# Side-chain requirements at the interface between a minibinder and a GNAT acetyltransferase

The target is a GNAT family N-acetyltransferase from Paenibacillus, and the sequence used here may represent a single domain of it.

Target sequence: MALQFTTLAEWDSEAWRAVEPIFDEAFPPSGRKTSRMIRKIVDTDAGWLHIGAEDGEAVAMAVTGKLPELRSLLIDYVAVRSAARSRGIGRRMAEFLAEEARRLGFDGLVIEIEAEETPSNESRERFWTSLGFRRTEYVHRYRWVPETYRALYMELGGKGAAALPHDGEALFRGITGFHGKIWRD

Its binding site combines helices and loops, and faces a helical minibinder of 71 residues.

Starting design: MTLKEELYKEMLKEAEELKKKYPLLKEDIEILFSFLEILKNYAKDDEDSYHIYLNFEQQVERIEKEAEARQ

A model of the two together, with the target as the first chain:
């Protein structure tokens, strides 16, 4: 399998054009960041764009954000092209992100997922927990968003690493800090 | 400067730019300017400010895509 994963050091418009259809397919325009906002994450060094390619053709993408108070990396978005699904690419991308987070010196990975108990949301949770993520009990409600969210986390272990808070409220203080802080000078 | 103040300035700049670029899209431009009032009057904290800004940006993206498709 000739799968390659890459973390982009800076914004690359050609790379974005290659993965944008994957992003658009997976995340309806309402309720997700725009291309301009994702570029700002990269341009301000608040996070990274990641690309999965099979034989040079984009099949997966991810956007990550730094959570400095948690010494952790937030997985903001991850998606696999629908034609490439059911081939383990999503698992491979998540494993790559964990390896990248360790390489970059982070102590953990964090993701927020919709908390409502639907078959689709439960399937997403099982995907992440099967990778070693742990579920937290706290359910966060953003006042302007109809969905509620729960944080999952994975401790990457490392020399001198402190454990991540197991408290979802503490994780959400980091997550909401990322969403708000990346727009400040 | 607060997040609210930073986002207000950025949103105003973007709304004015789109107003100049697409002067015939008056209803769409009015929608953008309404988000400035929403931010000013209803954002109670940084989470509110962020989500109002997110919705504003989604409208900018929609307007630009629709305007380009009508060429």

Three stretches of the target form most of the site: P29 to M37, the loop from H140 to V145, and T176 to D185. Each sets basic side chains beside nonpolar ones. The binder meets them mainly through helix 3, with support from helices 1 and 2.

All structures and binding outcomes here come from computation, not experiment. Each variant is built on the running best, initially the starting design, and compared with it. Replacements always refer to the binder.

## 1. E47R/I52V

In binder helix 3, E47 hydrogen-bonds to target H140 and rests against Y142 and T176, while I52 touches target W144. E47R/I52V, when compared with the running best, produces far looser predicted binding. No reliable pose emerges. Charge reversal and a smaller nonpolar side chain may both contribute, and the starting design is retained.

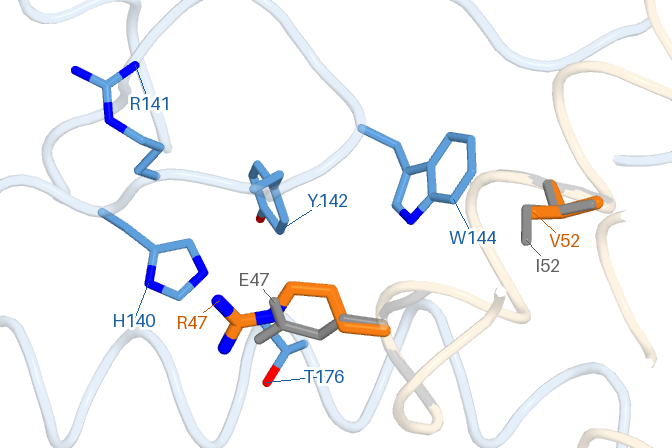
E47R/I52V overlaid on the earlier pose, with old side chains gray, new ones orange, and target H140, Y142, W144 and T176 blue. In every panel, a dashed line is a polar contact in that particular model; the text follows the consensus of the predictions, so the two can differ.

## 2. E47S/I52W

The same positions, facing target H140 and W144, now receive serine and tryptophan. Predicted affinity following E47S/I52W turns out far lower. The binder again cannot be placed with confidence. Serine may fall short of H140, or tryptophan may crowd W144; neither replacement is kept.

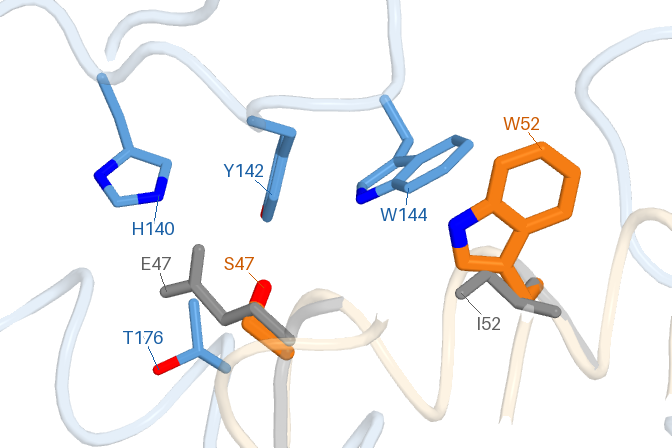
E47S/I52W overlaid on the earlier pose, beside target H140, Y142, W144 and T176.

## 3. Y42E/L54M

Binder Y42, in helix 2, lies against target W144, and L54, in helix 3, against target K33 and M37. Set against the running best, the Y42E/L54M variant is predicted to bind better, and both replacements are carried forward.

E42 keeps the W144 contact, while M54 reaches target R32 as well as K33 and M37. Elsewhere, binder K65 gains a salt bridge to target E20, although binder D48 loses its hydrogen bond to W144 and binder Y50 its contact with target W183. Flexible methionine may fit the surface better, and glutamate may suit the basic surroundings, but their effects cannot be separated.

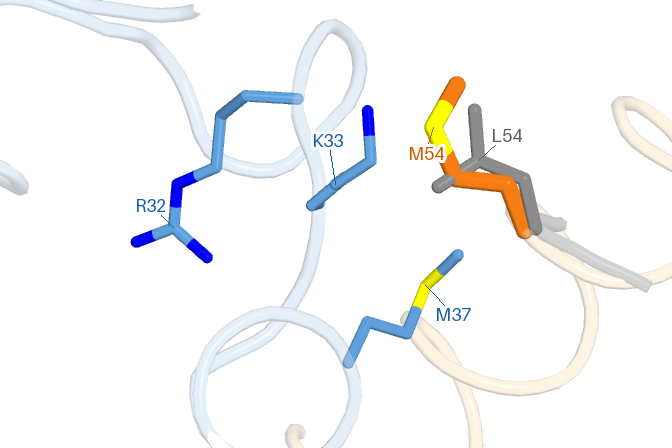
L54M beside target R32, K33 and M37.

## 4. E6S

In helix 1, binder E6 touches target R184 and hydrogen-bonds to the backbone of target D185, close to that residue's negative charge. With E6S, the binder is expected to bind more tightly, and it becomes the running best. Serine preserves both contacts, so the gain probably comes from relieving repulsion between the two acids.

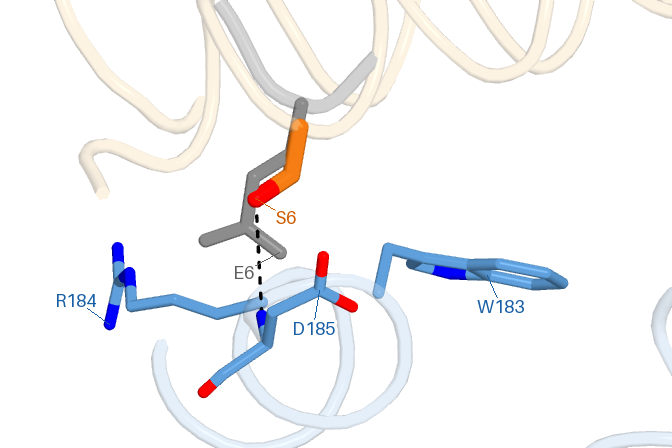
E6S beside target W183, R184 and D185.

## 5. E57M

Binder E57, midway along helix 3, leans on target M37. The complex formed by the target and the binder bearing E57M is likely about as tight as the running best, which is retained. Methionine contacts both target R36 and M37, but binder E10 loses its salt bridge to R36 and binder E14 its packing there. These changes may cancel.

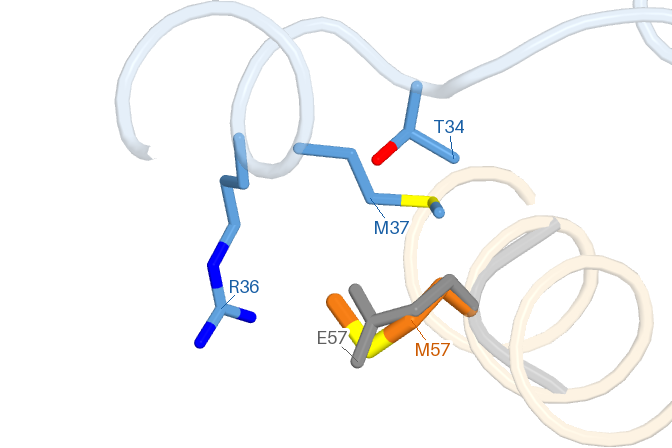
E57M beside target T34, R36 and M37.

## 6. K44Q

Binder K44, in the loop before helix 3, touches target R143, bringing two positive charges together. K44Q produces roughly equivalent predicted binding and is not carried forward. Glutamine keeps the contact, removes the like charge and adds a hydrogen bond to R143. The contacts do not explain why this brings no benefit.

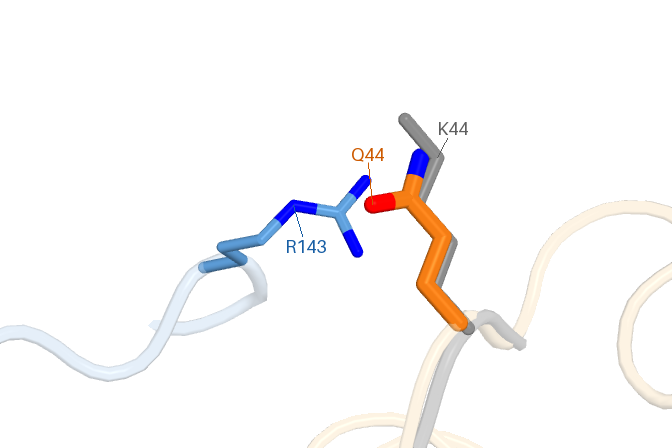
K44Q beside target R143.

## 7. L3A/S6G/D46L

Binder L3 sits against target G180, W183 and R184, and S6 meets target R184 and the D185 backbone. Binder D46, at the start of helix 3, forms a salt bridge with R184. Computed affinity following L3A/S6G/D46L turns out far lower, and the variant is discarded.

A3 no longer reaches G180, G6 makes no steady contact, and L46 trades the salt bridge for packing on G180 and W183. Binder E10 also approaches the like charge of D185, and binder K65 loses its bridge to target E20. A weaker hold around R184 is a plausible shared cause.

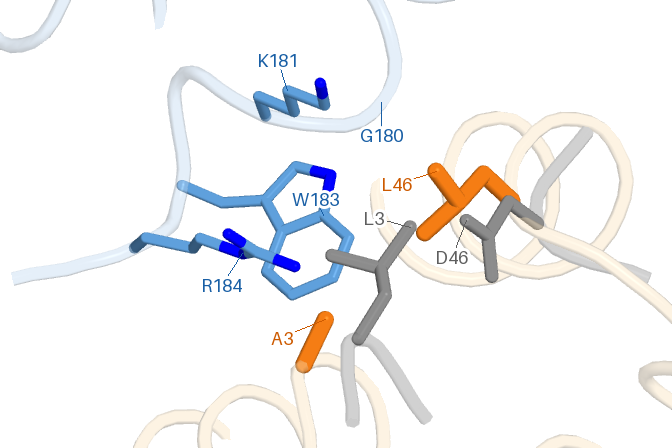
L3A and D46L beside target G180, K181, W183 and R184.

## 8. D46K/E47D

Binder D46 pairs with target R184, and its neighbour E47 engages target H140, Y142 and T176. The modelled binding of the D46K/E47D variant is judged far worse than that of the running best, which stands.

D47 retains the glutamate's partners, whereas K46 leaves R184 and touches T176. The hydrogen bond from binder S6 to target D185 and the bridge from binder K65 to target E20 also disappear. Charge reversal beside an arginine seems the likelier cause, though shortening residue 47 may contribute.

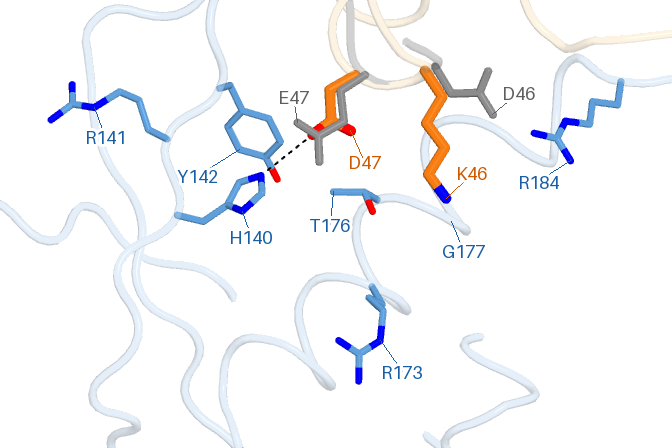
D46K/E47D beside target H140, Y142, T176 and R184.

## 9. E61S/K65R

Late in helix 3, binder E61 forms a salt bridge with target R32, touches T34 and hydrogen-bonds to S35. It lies near the like charge of target E20, which pairs with binder K65. With E61S/K65R, the binder is expected to bind much less tightly, so neither replacement is kept. S61 only grazes T34, and R65 finds no steady partner. Dismantling this polar network probably outweighs any relief of repulsion.

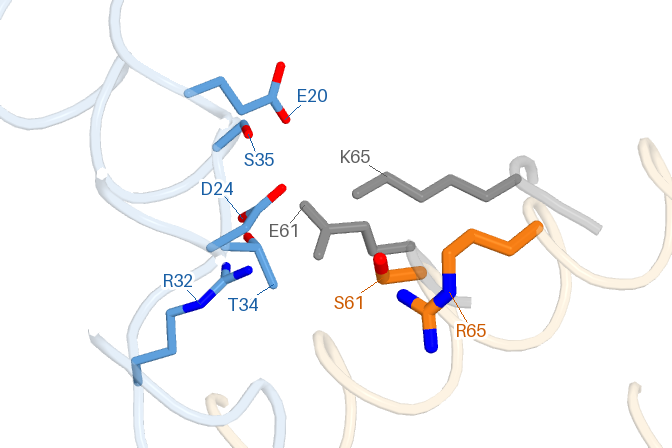
E61S/K65R beside target E20, R32, T34 and S35.

## 10. I38L/Y53W

Binder I38, in helix 2, contacts target W144, while Y53, in helix 3, lies against target M37 and W183. The complex bearing I38L/Y53W is likely far looser than the running best, and is set aside.

Both new residues keep these partners, and W53 adds target I182. Other contacts appear too, but binder L3 parts from target R184, binder Y50 from target M37, and binder S6 loses its hydrogen bond to target D185. The bulkier ring may shift the binder's seating, although I38L could share the responsibility.

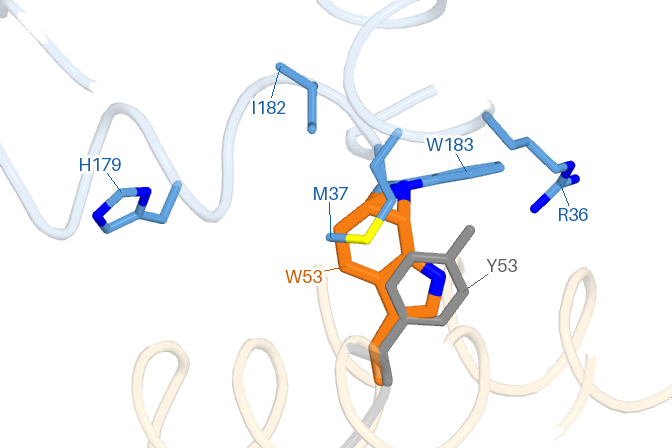
Y53W beside target M37, I182 and W183.

## 11. E47Y/E61F

Binder E47 hydrogen-bonds to target H140, and E61 engages target R32, T34 and S35. E47Y/E61F, when compared with the running best, produces far looser predicted binding and is dropped. There is no dependable pose to inspect, but aromatic rings presumably cannot reproduce the polar interactions of the two carboxylates.

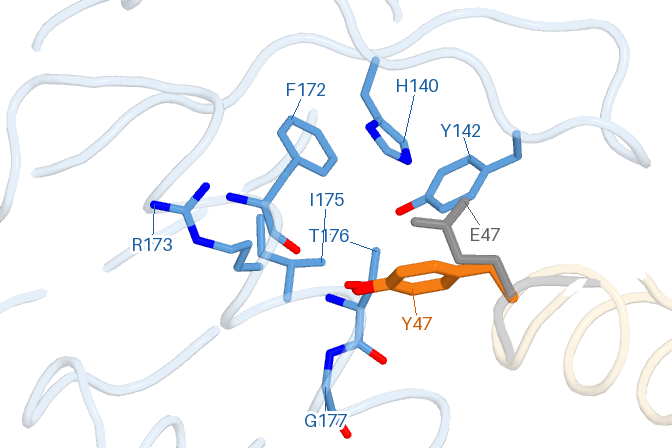
E47Y overlaid on the earlier pose, beside target H140, Y142 and T176.

## 12. Y50F/N55K

In helix 3, binder Y50 hydrogen-bonds to target K33 and nestles among K33, M37, H179 and W183, whereas binder N55 has no lasting target contact. Predicted affinity following Y50F/N55K turns out higher, making this the running best.

F50 keeps the ring's packing without the hydrogen bond, and K55 reaches target W144. The hydroxyl thus appears dispensable, and lysine's long chain is suited to lying along an indole ring. Either replacement, or both, could supply the gain.

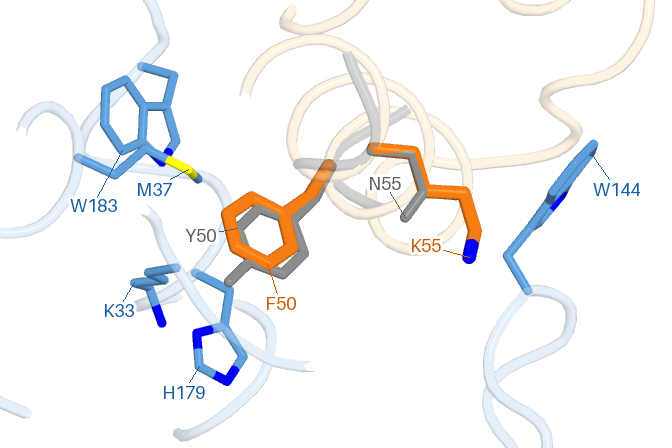
Y50F/N55K beside target K33, M37, W144, H179 and W183.

## 13. D48Q/M54Q/E57W

Binder D48 forms a salt bridge with target R143 and touches W144. Binder M54 covers target R32, K33 and M37, and binder E57 pairs with target R36 while touching M37. The D48Q/M54Q/E57W variant is predicted to bind far worse and is not kept. No pose is reliably defined. Removing two acids that face arginines, while making position 54 polar, may cost both attraction and packing.

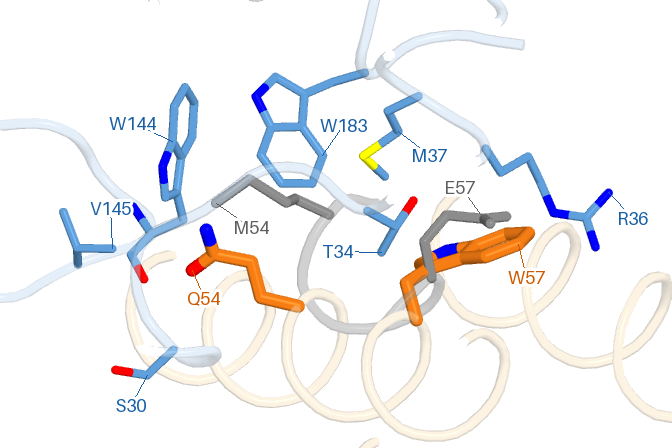
M54Q and E57W beside target T34, R36, M37 and W183.

## 14. E14D/D48R/E61S

Binder E14, in helix 1, and D48 and E61, in helix 3, form salt bridges with target R36, R143 and R32, respectively. With E14D/D48R/E61S, the binder is expected to bind much less tightly, and the running best stands. Its position on the target is uncertain, but shortening one acid, reversing another and removing the third plausibly spoils the match to this basic surface.

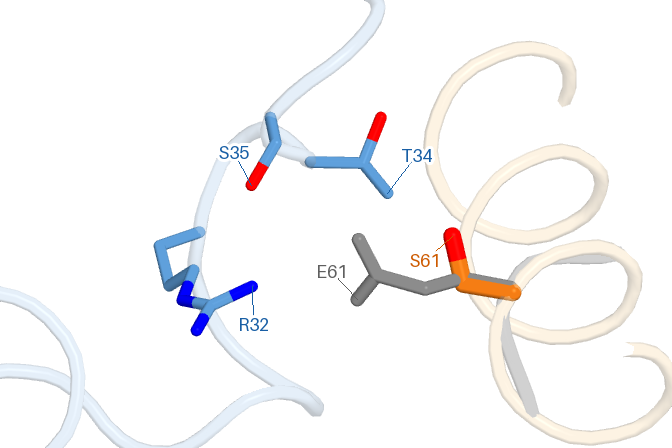
E61S overlaid on the earlier pose, beside target R32, T34 and S35.

## 15. K44Y/Y53M

Binder K44 lies beside target R143, and Y53 rests on target M37 and W183. The complex bearing K44Y/Y53M is likely far looser than the running best, and is rejected.

Both new side chains keep these partners. Elsewhere, despite new hydrogen bonds, binder E10 loses its bridge to target R36 and nears target D185, binder E14 stops packing on R36, and binder K55 leaves target W144. A ring at position 53 may help hold the binder in register, though the local contacts do not settle the cause.

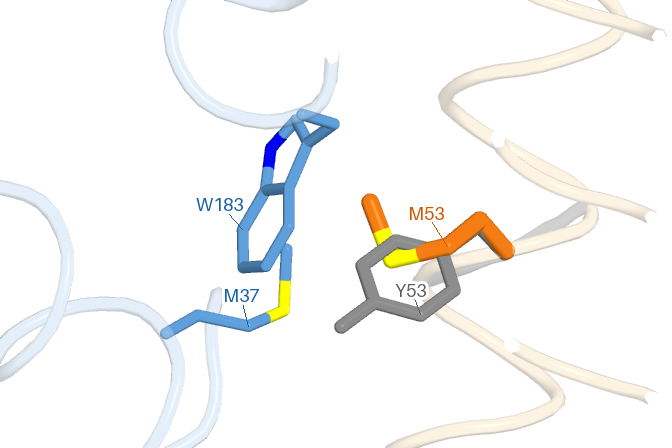
Y53M beside target M37 and W183.

## 16. K44R/Y53F/E57M

Binder K44 touches target R143, Y53 meets target M37 and W183, and E57 bridges to target R36 while touching M37. K44R/Y53F/E57M produces tighter predicted binding than the running best, and all three replacements are adopted.

R44 remains near the like charge of R143, F53 keeps the tyrosine's partners, and M57 lies along R36 and M37. Binder E64 gains a salt bridge to R36, while binder E10 exchanges its own for contact with W183 and binder E14 loses its packing on R36. A more nonpolar surface around M37 may help. Since E57M alone is about neutral in an earlier background, the gain probably involves the other replacements or their combination.

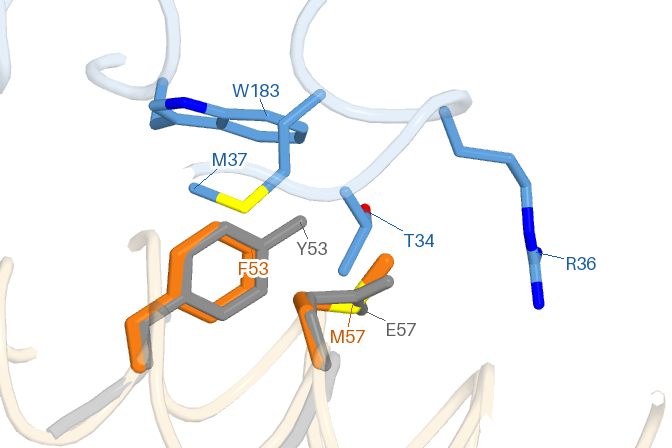
Y53F and E57M beside target T34, R36, M37 and W183.

## The final design and what the predictions favor

Variant 16 is the overall best. It carries E6S/Y42E/K44R/Y50F/Y53F/L54M/N55K/E57M and is predicted to bind far more tightly than the starting design, with a confidently modelled interface.

Final design: MTLKESLYKEMLKEAEELKKKYPLLKEDIEILFSFLEILKNEARDDEDSFHIFMKFMQQVERIEKEAEARQ

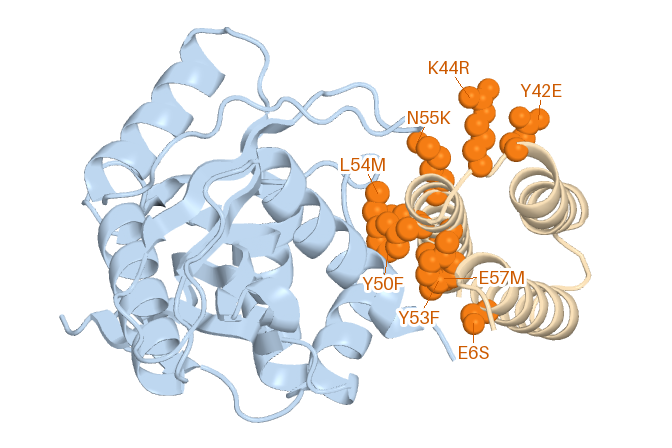
The final complex, with the target pale blue, the binder pale orange and side chains that differ from the start as orange spheres.

The predictions favor a nonpolar centre on binder helix 3, with phenylalanines at 50 and 53 against target M37 and W183, and methionines at 54 and 57 against M37 and its basic neighbours. Binder I38, E42, I52 and K55 surround target W144, and binder Q58 hydrogen-bonds to the target backbone at P29, S30 and R32. In helix 1, L3 and L7 cover target W183, and a small neutral hydrogen-bonding residue at 6 suits target D185.

Around this centre they favor acids: binder D46, D48 and E61 opposite target R184, R143 and R32, E47 opposite target H140, and E14 and E64 opposite target R36. Position 44 appears more permissive, accepting lysine, glutamine or arginine.

The predictions disfavor variants that remove or reverse the acids at 46, 47, 48 or 61, trim positions 3 and 6 to alanine and glycine, or place tryptophan or methionine at 53. These lessons come from combined replacements and remain inferences. The one isolated gain, E6S, argues for keeping negative charge away from target D185, even on this largely basic site.